The target is a Knr4/Smi1-like domain-containing protein from Pseudomonadota.

Target sequence: MHTIKHILEKFSNDPRIDVFPSDSPLPILPNCLSYPPDLAEFYKLCGGAQLFSPKNESISFTILPPQQIKQSNTEIVCTPCDDDISSSWYLICKTYNNDYISIDLSIERSGRCYDSNFEIHGVAGSCPIIALSFKELLMSIYTSDGDDIFWRNRNYGDAYD

Starting minibinder: SLSQKAREKMKELLKEVFKDGDLDIDDVSDYMEEKGVRDYVEDDEEYDLFLEVFKRRIRIYKKNR

Predicted starting complex, target first:
């Protein structure tokens, strides 16, 4: 059981992690979307984080600053795809190889995180759910120690069912 | 995995295709040759991956427009 404050204490005490200052508000969302409370609390307390270093053969992760949080489809596939379930997916994390993790901001699937790498983003049957909340995403990255793709052996199913 | 150069080229082409909206899946290979995609990939394996991903993106767009 972890609070956002407890997680940020762990991050701040870890020399492998750089926690960014809180400089910008989260972007305004369409009426049908909302930020999960754990995500909202995180961005009240900081502006993202760099977990592990890309220089050390670590699998590193950047929890994105608010300025880089936007609809995943517009960045990854260059169109909103308004009628697809991925239309509620927003960028939340950038991985060591410049791929993305998305978070679902719909009410129905609030806080689910997906592997949105360039080759599989939005592809039914090939797009795994990798965390069930923003808090779980943060702790999964932290406990990975930069050693592994933490979701490789995880089985939360496909984003499309 | 697609290189950063290949990904940037694919995004450029997707924006062009989505602006016009009419690239037939059967014409994708010829379109890629016309646009010089071979200059943005390292080898045939990356070219084939580019073709696969590019077609998939176009199919998804057509179903959601």
């Amino acid at each position: 059981m972890h609070t956002i404050k407890h997680i940020l204490e762990k991050f701040s005490n870890d020399p492998r992690i750089d926690v960014f200052p809180s400089d910008s508000p989260l972007p305004i969302l369409p009426n049908c979307l909302s930020y999960p409370p754990d995500l909202a609390e995180f961005y009240k307390l900081c502006g993202g984080a760099q977990l592990f270093s890309p220089k050390n053969e670590s699998i590193s992760f950047t929890i994105l600053p608010p300025q880089q949080i936007k609809q995943s489809n517009t960045e990854i596939v260059c169109t909103p795809c308004d009628d697809d379930i991925s239309s509620s997916w927003y960028l939340i994390c950038k991985t060591y190889n410049n791929d993305y993790i998305s978070i679902d901001l719909s009410i129905e699937r609030s806080g689910r995180c997906y592997d949105s790498n360039f080759e599989i983003h939005g592809v039914a049957g090939s797009c795994p759910i990798i965390a069930l909340s923003f808090k779980e995403l943060l702790m999964s990255i932290y406990t990975s120690d930069g050693d592994d793709i933490f979701w490789r052996n995880r089985n939360y199913g496909d984003a499309y069912d | 995995s697609l290189s950063q150069k290949a990904r940037e080229k694919m995004k450029e082409l997707l924006k062009e295709v989505f602006k016009d909206g009419d690239l037939d899946i059967d014409d994708v290979s010829d379109y890629m040759e016309e646009k010089g995609v071979r200059d943005y990939v390292e080898d045939d394996e990356e070219y084939d991956l580019f073709l696969e991903v590019f077609k998939r993106r176009i199919r998804i767009y057509k179903k959601n427009r």

All structures and binding outcomes here are computed predictions, not measurements.

## Design 1: R7A and I60V

Of the starting design and the R7A/I60V variant, the starting design is the predicted better binder by far, and stays the incumbent. In the binder's first helix, Arg7 forms a salt bridge with the target's Asp99 and rests against its Phe118; alanine loses the bridge and only grazes the ring. In the third helix, Ile60 and Val60 both make only faint contact. Either shortening could be responsible.

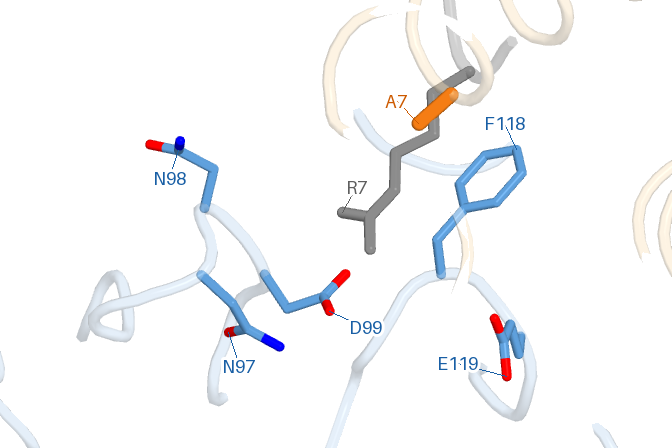
R7A near the target's Asp99 and Phe118, with the old side chain gray, the new one orange and target residues blue, as in all close-ups. Throughout, dashed lines are the polar contacts of just the one model drawn; the text follows the consensus of the predictions, so the two can differ.

## Design 2: R7G and R56Y

With R7G and R56Y, predicted binding is greatly weakened relative to the incumbent. The variant cannot be placed reliably on the target, so its contacts are unknown. Glycine removes the side chain at 7 and tends to loosen helices, while tyrosine replaces a third-helix arginine that hydrogen-bonds to the backbone of the target's Glu119. Both could contribute.

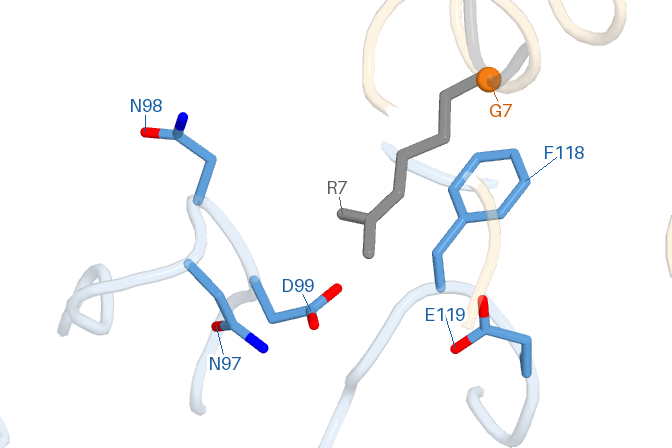
R7G, laid onto the earlier design's pose, near the target's Asp99 and Phe118.

## Design 3: K15Q and R56K

The computed verdict on K15Q with R56K is inconsequential, and neither is kept. Gln15, in the first helix, lies against the target's Cys78 just as lysine does. Lys56 keeps arginine's contact with the target's Val123 but loses the hydrogen bond to Glu119, which suggests that this bond is dispensable.

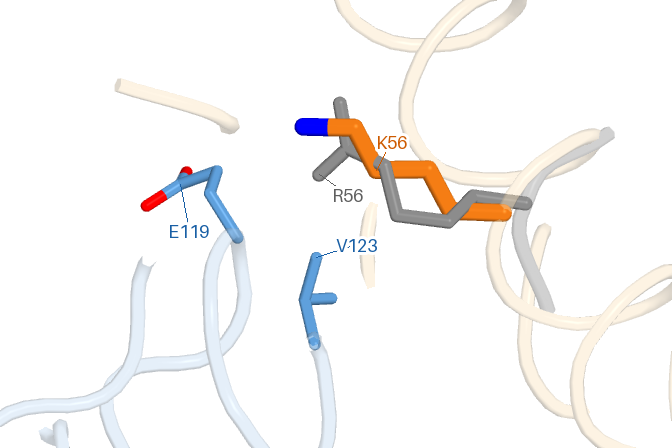
R56K beside the target's Glu119 and Val123.

## Design 4: R7Q and Y61W

After R7Q and Y61W, binding is predicted to be better than the incumbent's, and both edits carry forward. Gln7 gives up the salt bridge to the target's Asp99 but still covers Phe118. In the third helix, Trp61 touches the target's Thr79 more lightly than tyrosine does. These contacts do not explain the gain, but the salt bridge appears to be optional.

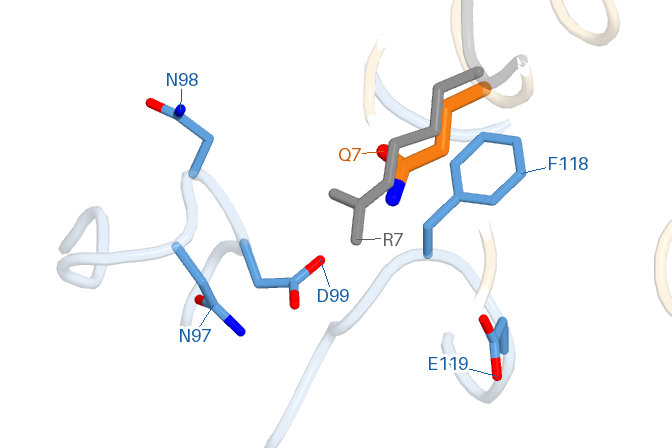
R7Q near the target's Asp99 and Phe118.

## Design 5: K11H and V53L

Between the incumbent and the K11H/V53L variant, the prediction strongly favors the incumbent. No trustworthy arrangement emerges for the variant. Lys11, in the first helix, pairs with the target's Glu75 and lies along Cys78 and Phe118; histidine, shorter and mostly neutral, is a poor substitute. Leucine may also crowd the third-helix spot where Val53 meets the target's Glu119.

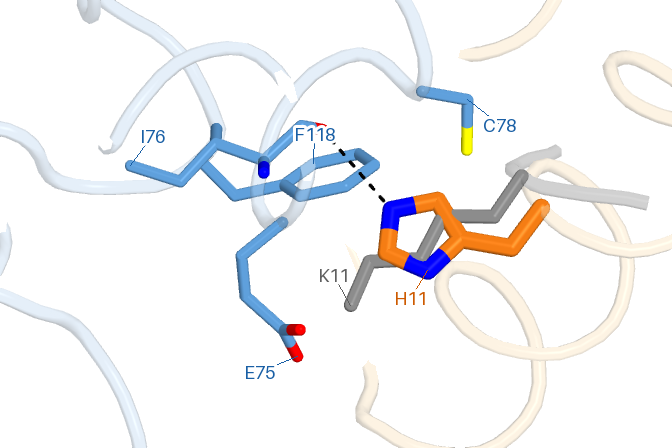
K11H among the target's Glu75, Cys78 and Phe118.

## Design 6: Q7R and R57F

Q7R with R57F sharply weakens modelled binding relative to the incumbent. Arg7 regains its bridge to the target's Asp99. In the third helix, Phe57 sits against the target's Val77 and Phe118, but cannot make arginine's hydrogen bonds to the backbone of Phe118 and His121. Leaving those backbone groups unpaired is a plausible cost, although the edits are not separated here.

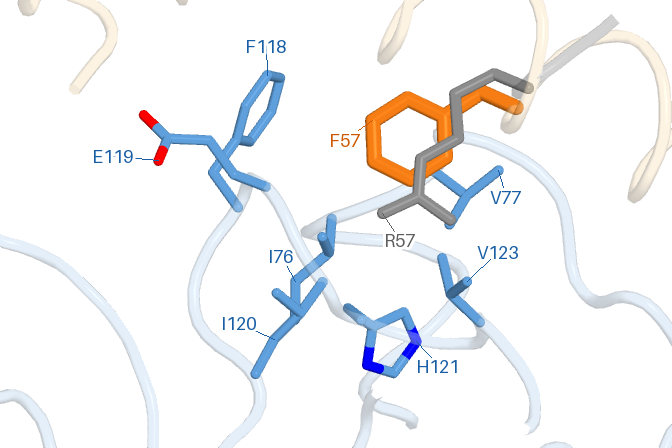
R57F near the target's Val77, Phe118 and His121.

## Design 7: F18Y

F18Y is predicted to be beneficial, and the variant becomes the incumbent. This first-helix ring lies against the target's Cys78 and Thr79 both before and after the edit. Tyrosine adds a hydroxyl, and with it a hydrogen bond to the backbone of the target's Val77. The gain probably comes from making a new bond without giving up any packing.

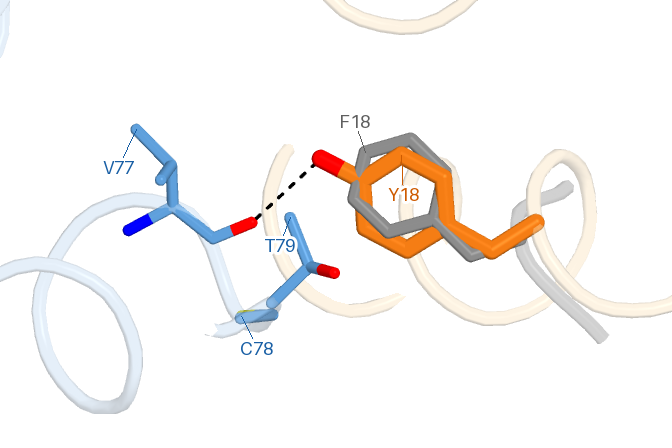
F18Y beside the target's Val77, Cys78 and Thr79.

## Design 8: R57K and I60L

With R57K and I60L, expected binding is better than the incumbent's, and both edits are kept. Lys57 loses the bond to the target's His121, but keeps the one to the Phe118 backbone and contacts Val77 and Phe118. Where Ile60 only brushes the target, Leu60 settles against its Val77, Cys81 and Asp84. The binder's Val53, Trp61 and Asn64 gain contacts too, suggesting that the pair seats the third helix more snugly.

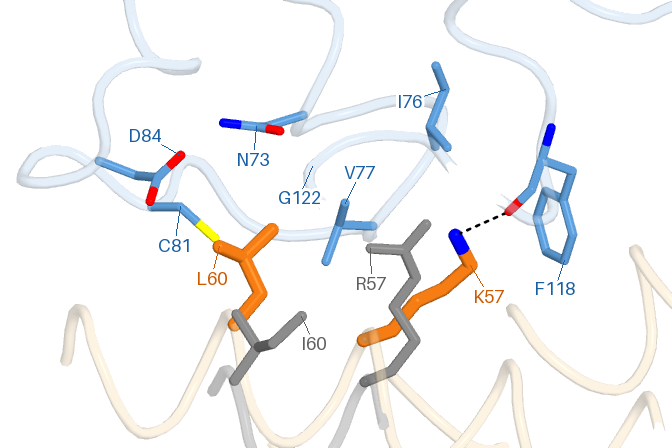
R57K and I60L near the target's Val77, Cys81, Asp84 and Phe118.

## Design 9: L60T

Of the incumbent and the L60T variant, the incumbent is modelled as much the better binder. Threonine loses leucine's contacts with the target's Val77, Cys81 and Asp84, and merely skims Gly122. Like isoleucine and valine, it branches close to the backbone, and it seems to lack the reach to fill this site.

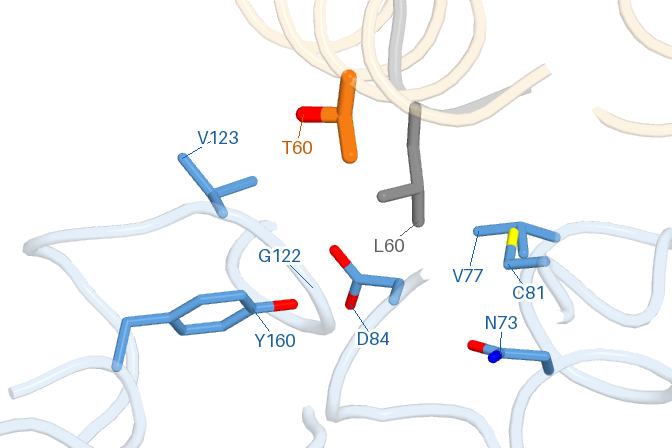
L60T near the target's Val77, Cys81, Asp84 and Gly122.

## Design 10: L14Q

L14Q weakens predicted binding relative to the incumbent. Leu14, in the first helix, hardly meets the target's Val77, whereas glutamine hydrogen-bonds to that residue's backbone. The added bond does not explain a loss. Perhaps leucine supports the binder's own hydrophobic packing, which a polar amide would do less well.

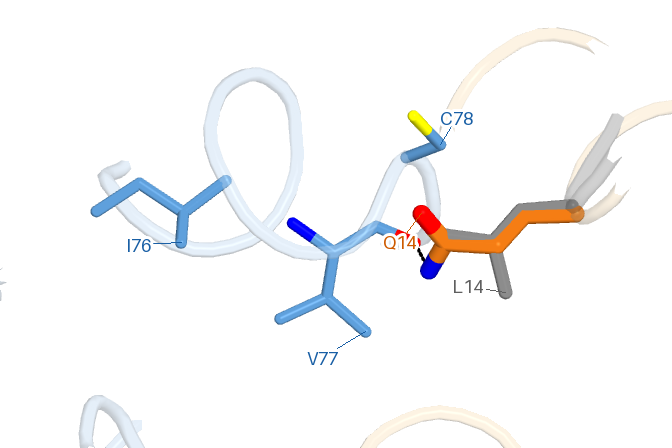
L14Q beside the target's Val77.

## Design 11: L14Y

The predicted verdict on L14Y is strongly detrimental. Tyrosine makes fuller contact with the target's Val77, but the binder's Tyr18 loses both its hydrogen bond there and its contact with Cys78. The bulky ring probably displaces this neighbor one helical turn away. Leu14 stays, apparently suited to the site in both size and hydrophobicity.

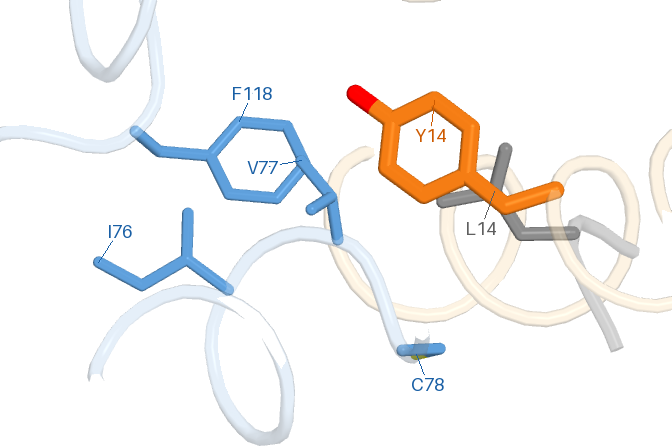
L14Y near the target's Val77 and Cys78.

## Design 12: K57A and L60K

After K57A and L60K, computed binding is worse than the incumbent's. Ala57 has no lasting contact, leaving the target's Val77 and Phe118 without their lysine partner. Lys60 forms a salt bridge with the target's Asp84 and hydrogen bonds to Tyr160 and the Gly122 backbone, but loses leucine's contacts with Val77 and Cys81. The polar gains seem not to cover the combined losses.

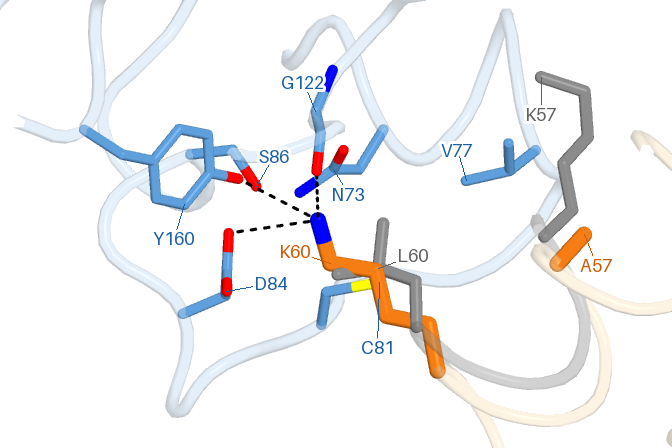
L60K and K57A near the target's Val77, Asp84, Gly122 and Tyr160.

## Design 13: Q4M and M10Q

Between the incumbent and the Q4M/M10Q variant, neither is predicted to bind better, so the incumbent stays. In the first helix, residue 4 still touches the target's Asn98, and residue 10 its Phe118. Glutamine and methionine are similar in length and flexibility, which may matter more here than polarity.

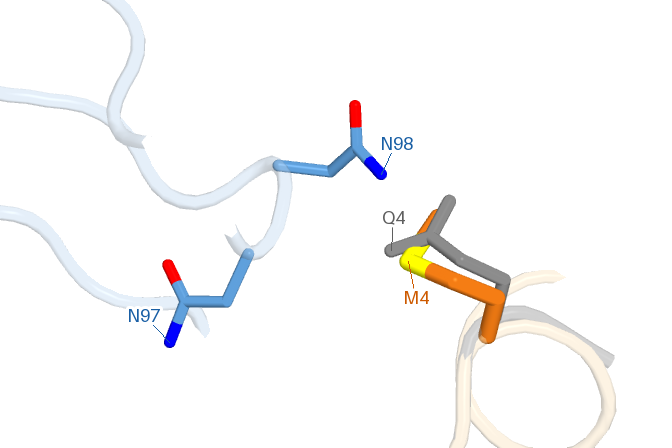
Q4M beside the target's Asn97 and Asn98.

## Design 14: N64S

N64S leaves expected binding essentially unchanged and is not kept. At the end of the third helix, serine retains asparagine's contacts with the target's Cys81 and Asp83 but loses Asp84, including a backbone hydrogen bond. The binder's Lys63 gains a salt bridge to that aspartate, which may compensate.

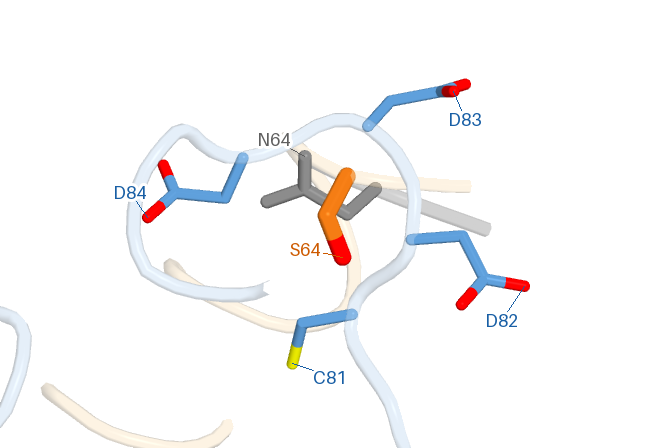
N64S near the target's Cys81, Asp83 and Asp84.

## Design 15: L60R

L60R is computed to be detrimental. Arginine forms a salt bridge with the target's Asp84 and hydrogen-bonds to Asn73, Ser86 and the Gly122 backbone. However, leucine's contacts with Val77 and Cys81 disappear, and the binder's Val53, Trp61 and Asn64 lose contacts too. Polar groups must shed water to pair up, so these bonds may be worth less than leucine's close fit.

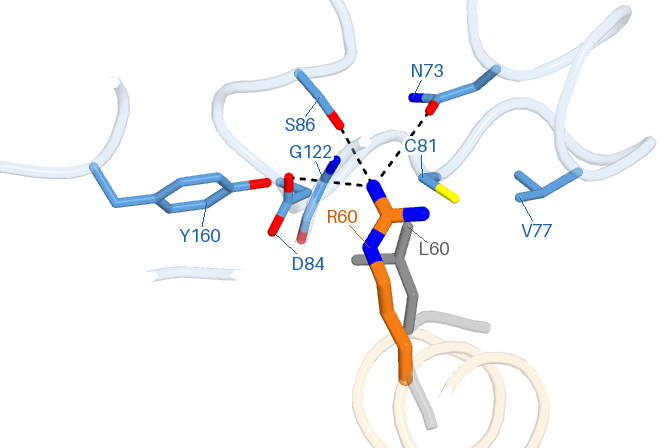
L60R near the target's Asn73, Asp84, Ser86 and Gly122.

## Design 16: Q7R

Predicted binding after Q7R is on par with the incumbent's, so Gln7 stays. Arginine keeps the contact with the target's Phe118, restores the Asp99 salt bridge and adds a hydrogen bond to the Asn98 backbone, without evident benefit. This hints that Y61W drove the gain in design 4 and R57F the loss in design 6, though the rest of the binder has since changed.

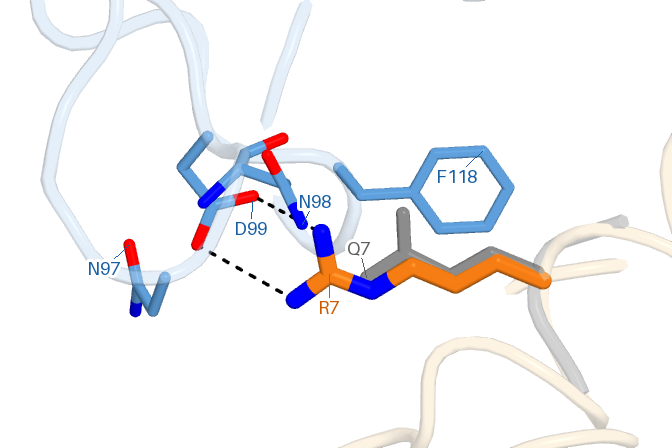
Q7R near the target's Asn98, Asp99 and Phe118.

## What the target wants

The best overall is design 8, which carries R7Q, F18Y, R57K, I60L and Y61W and is predicted to bind far better than the start, in a confidently modelled complex.

Final sequence: SLSQKAQEKMKELLKEVYKDGDLDIDDVSDYMEEKGVRDYVEDDEEYDLFLEVFKRKIRLWKKNR

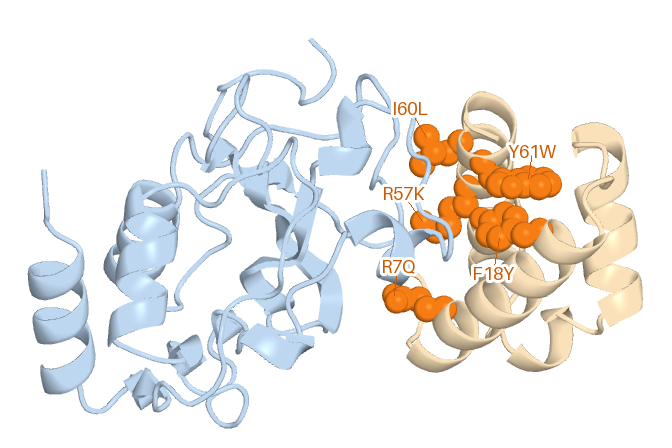
The final complex, with the target pale blue, the binder pale orange and side chains that differ from the start as orange spheres.

The predictions favor a binder whose first and third helices cover the target's Phe118 and its stretch from Glu75 to Asp84. The clearest preferences are for tyrosine at binder position 18, which packs while bonding to the backbone of the target's Val77, and leucine at 60, which fits against Val77, Cys81 and Asp84. Position 14 also prefers leucine, despite its slight contact.

Evidence from paired edits favors a long side chain at 57 that can donate a hydrogen bond to the target's backbone, as lysine does. It also supports keeping the binder's Lys11 opposite the target's Glu75, along with Val53 and Trp61. Position 7 accepts glutamine or arginine, both long enough to cover the target's Phe118, while 4, 10, 15, 56 and 64 appear to tolerate modest swaps.

The predictions argue against short or charged residues at 60 and against glutamine or tyrosine at 14, and less certainly against tiny residues at 7 and alanine or phenylalanine at 57. On this surface, extra salt bridges and hydrogen bonds are not expected to pay when they cost close packing.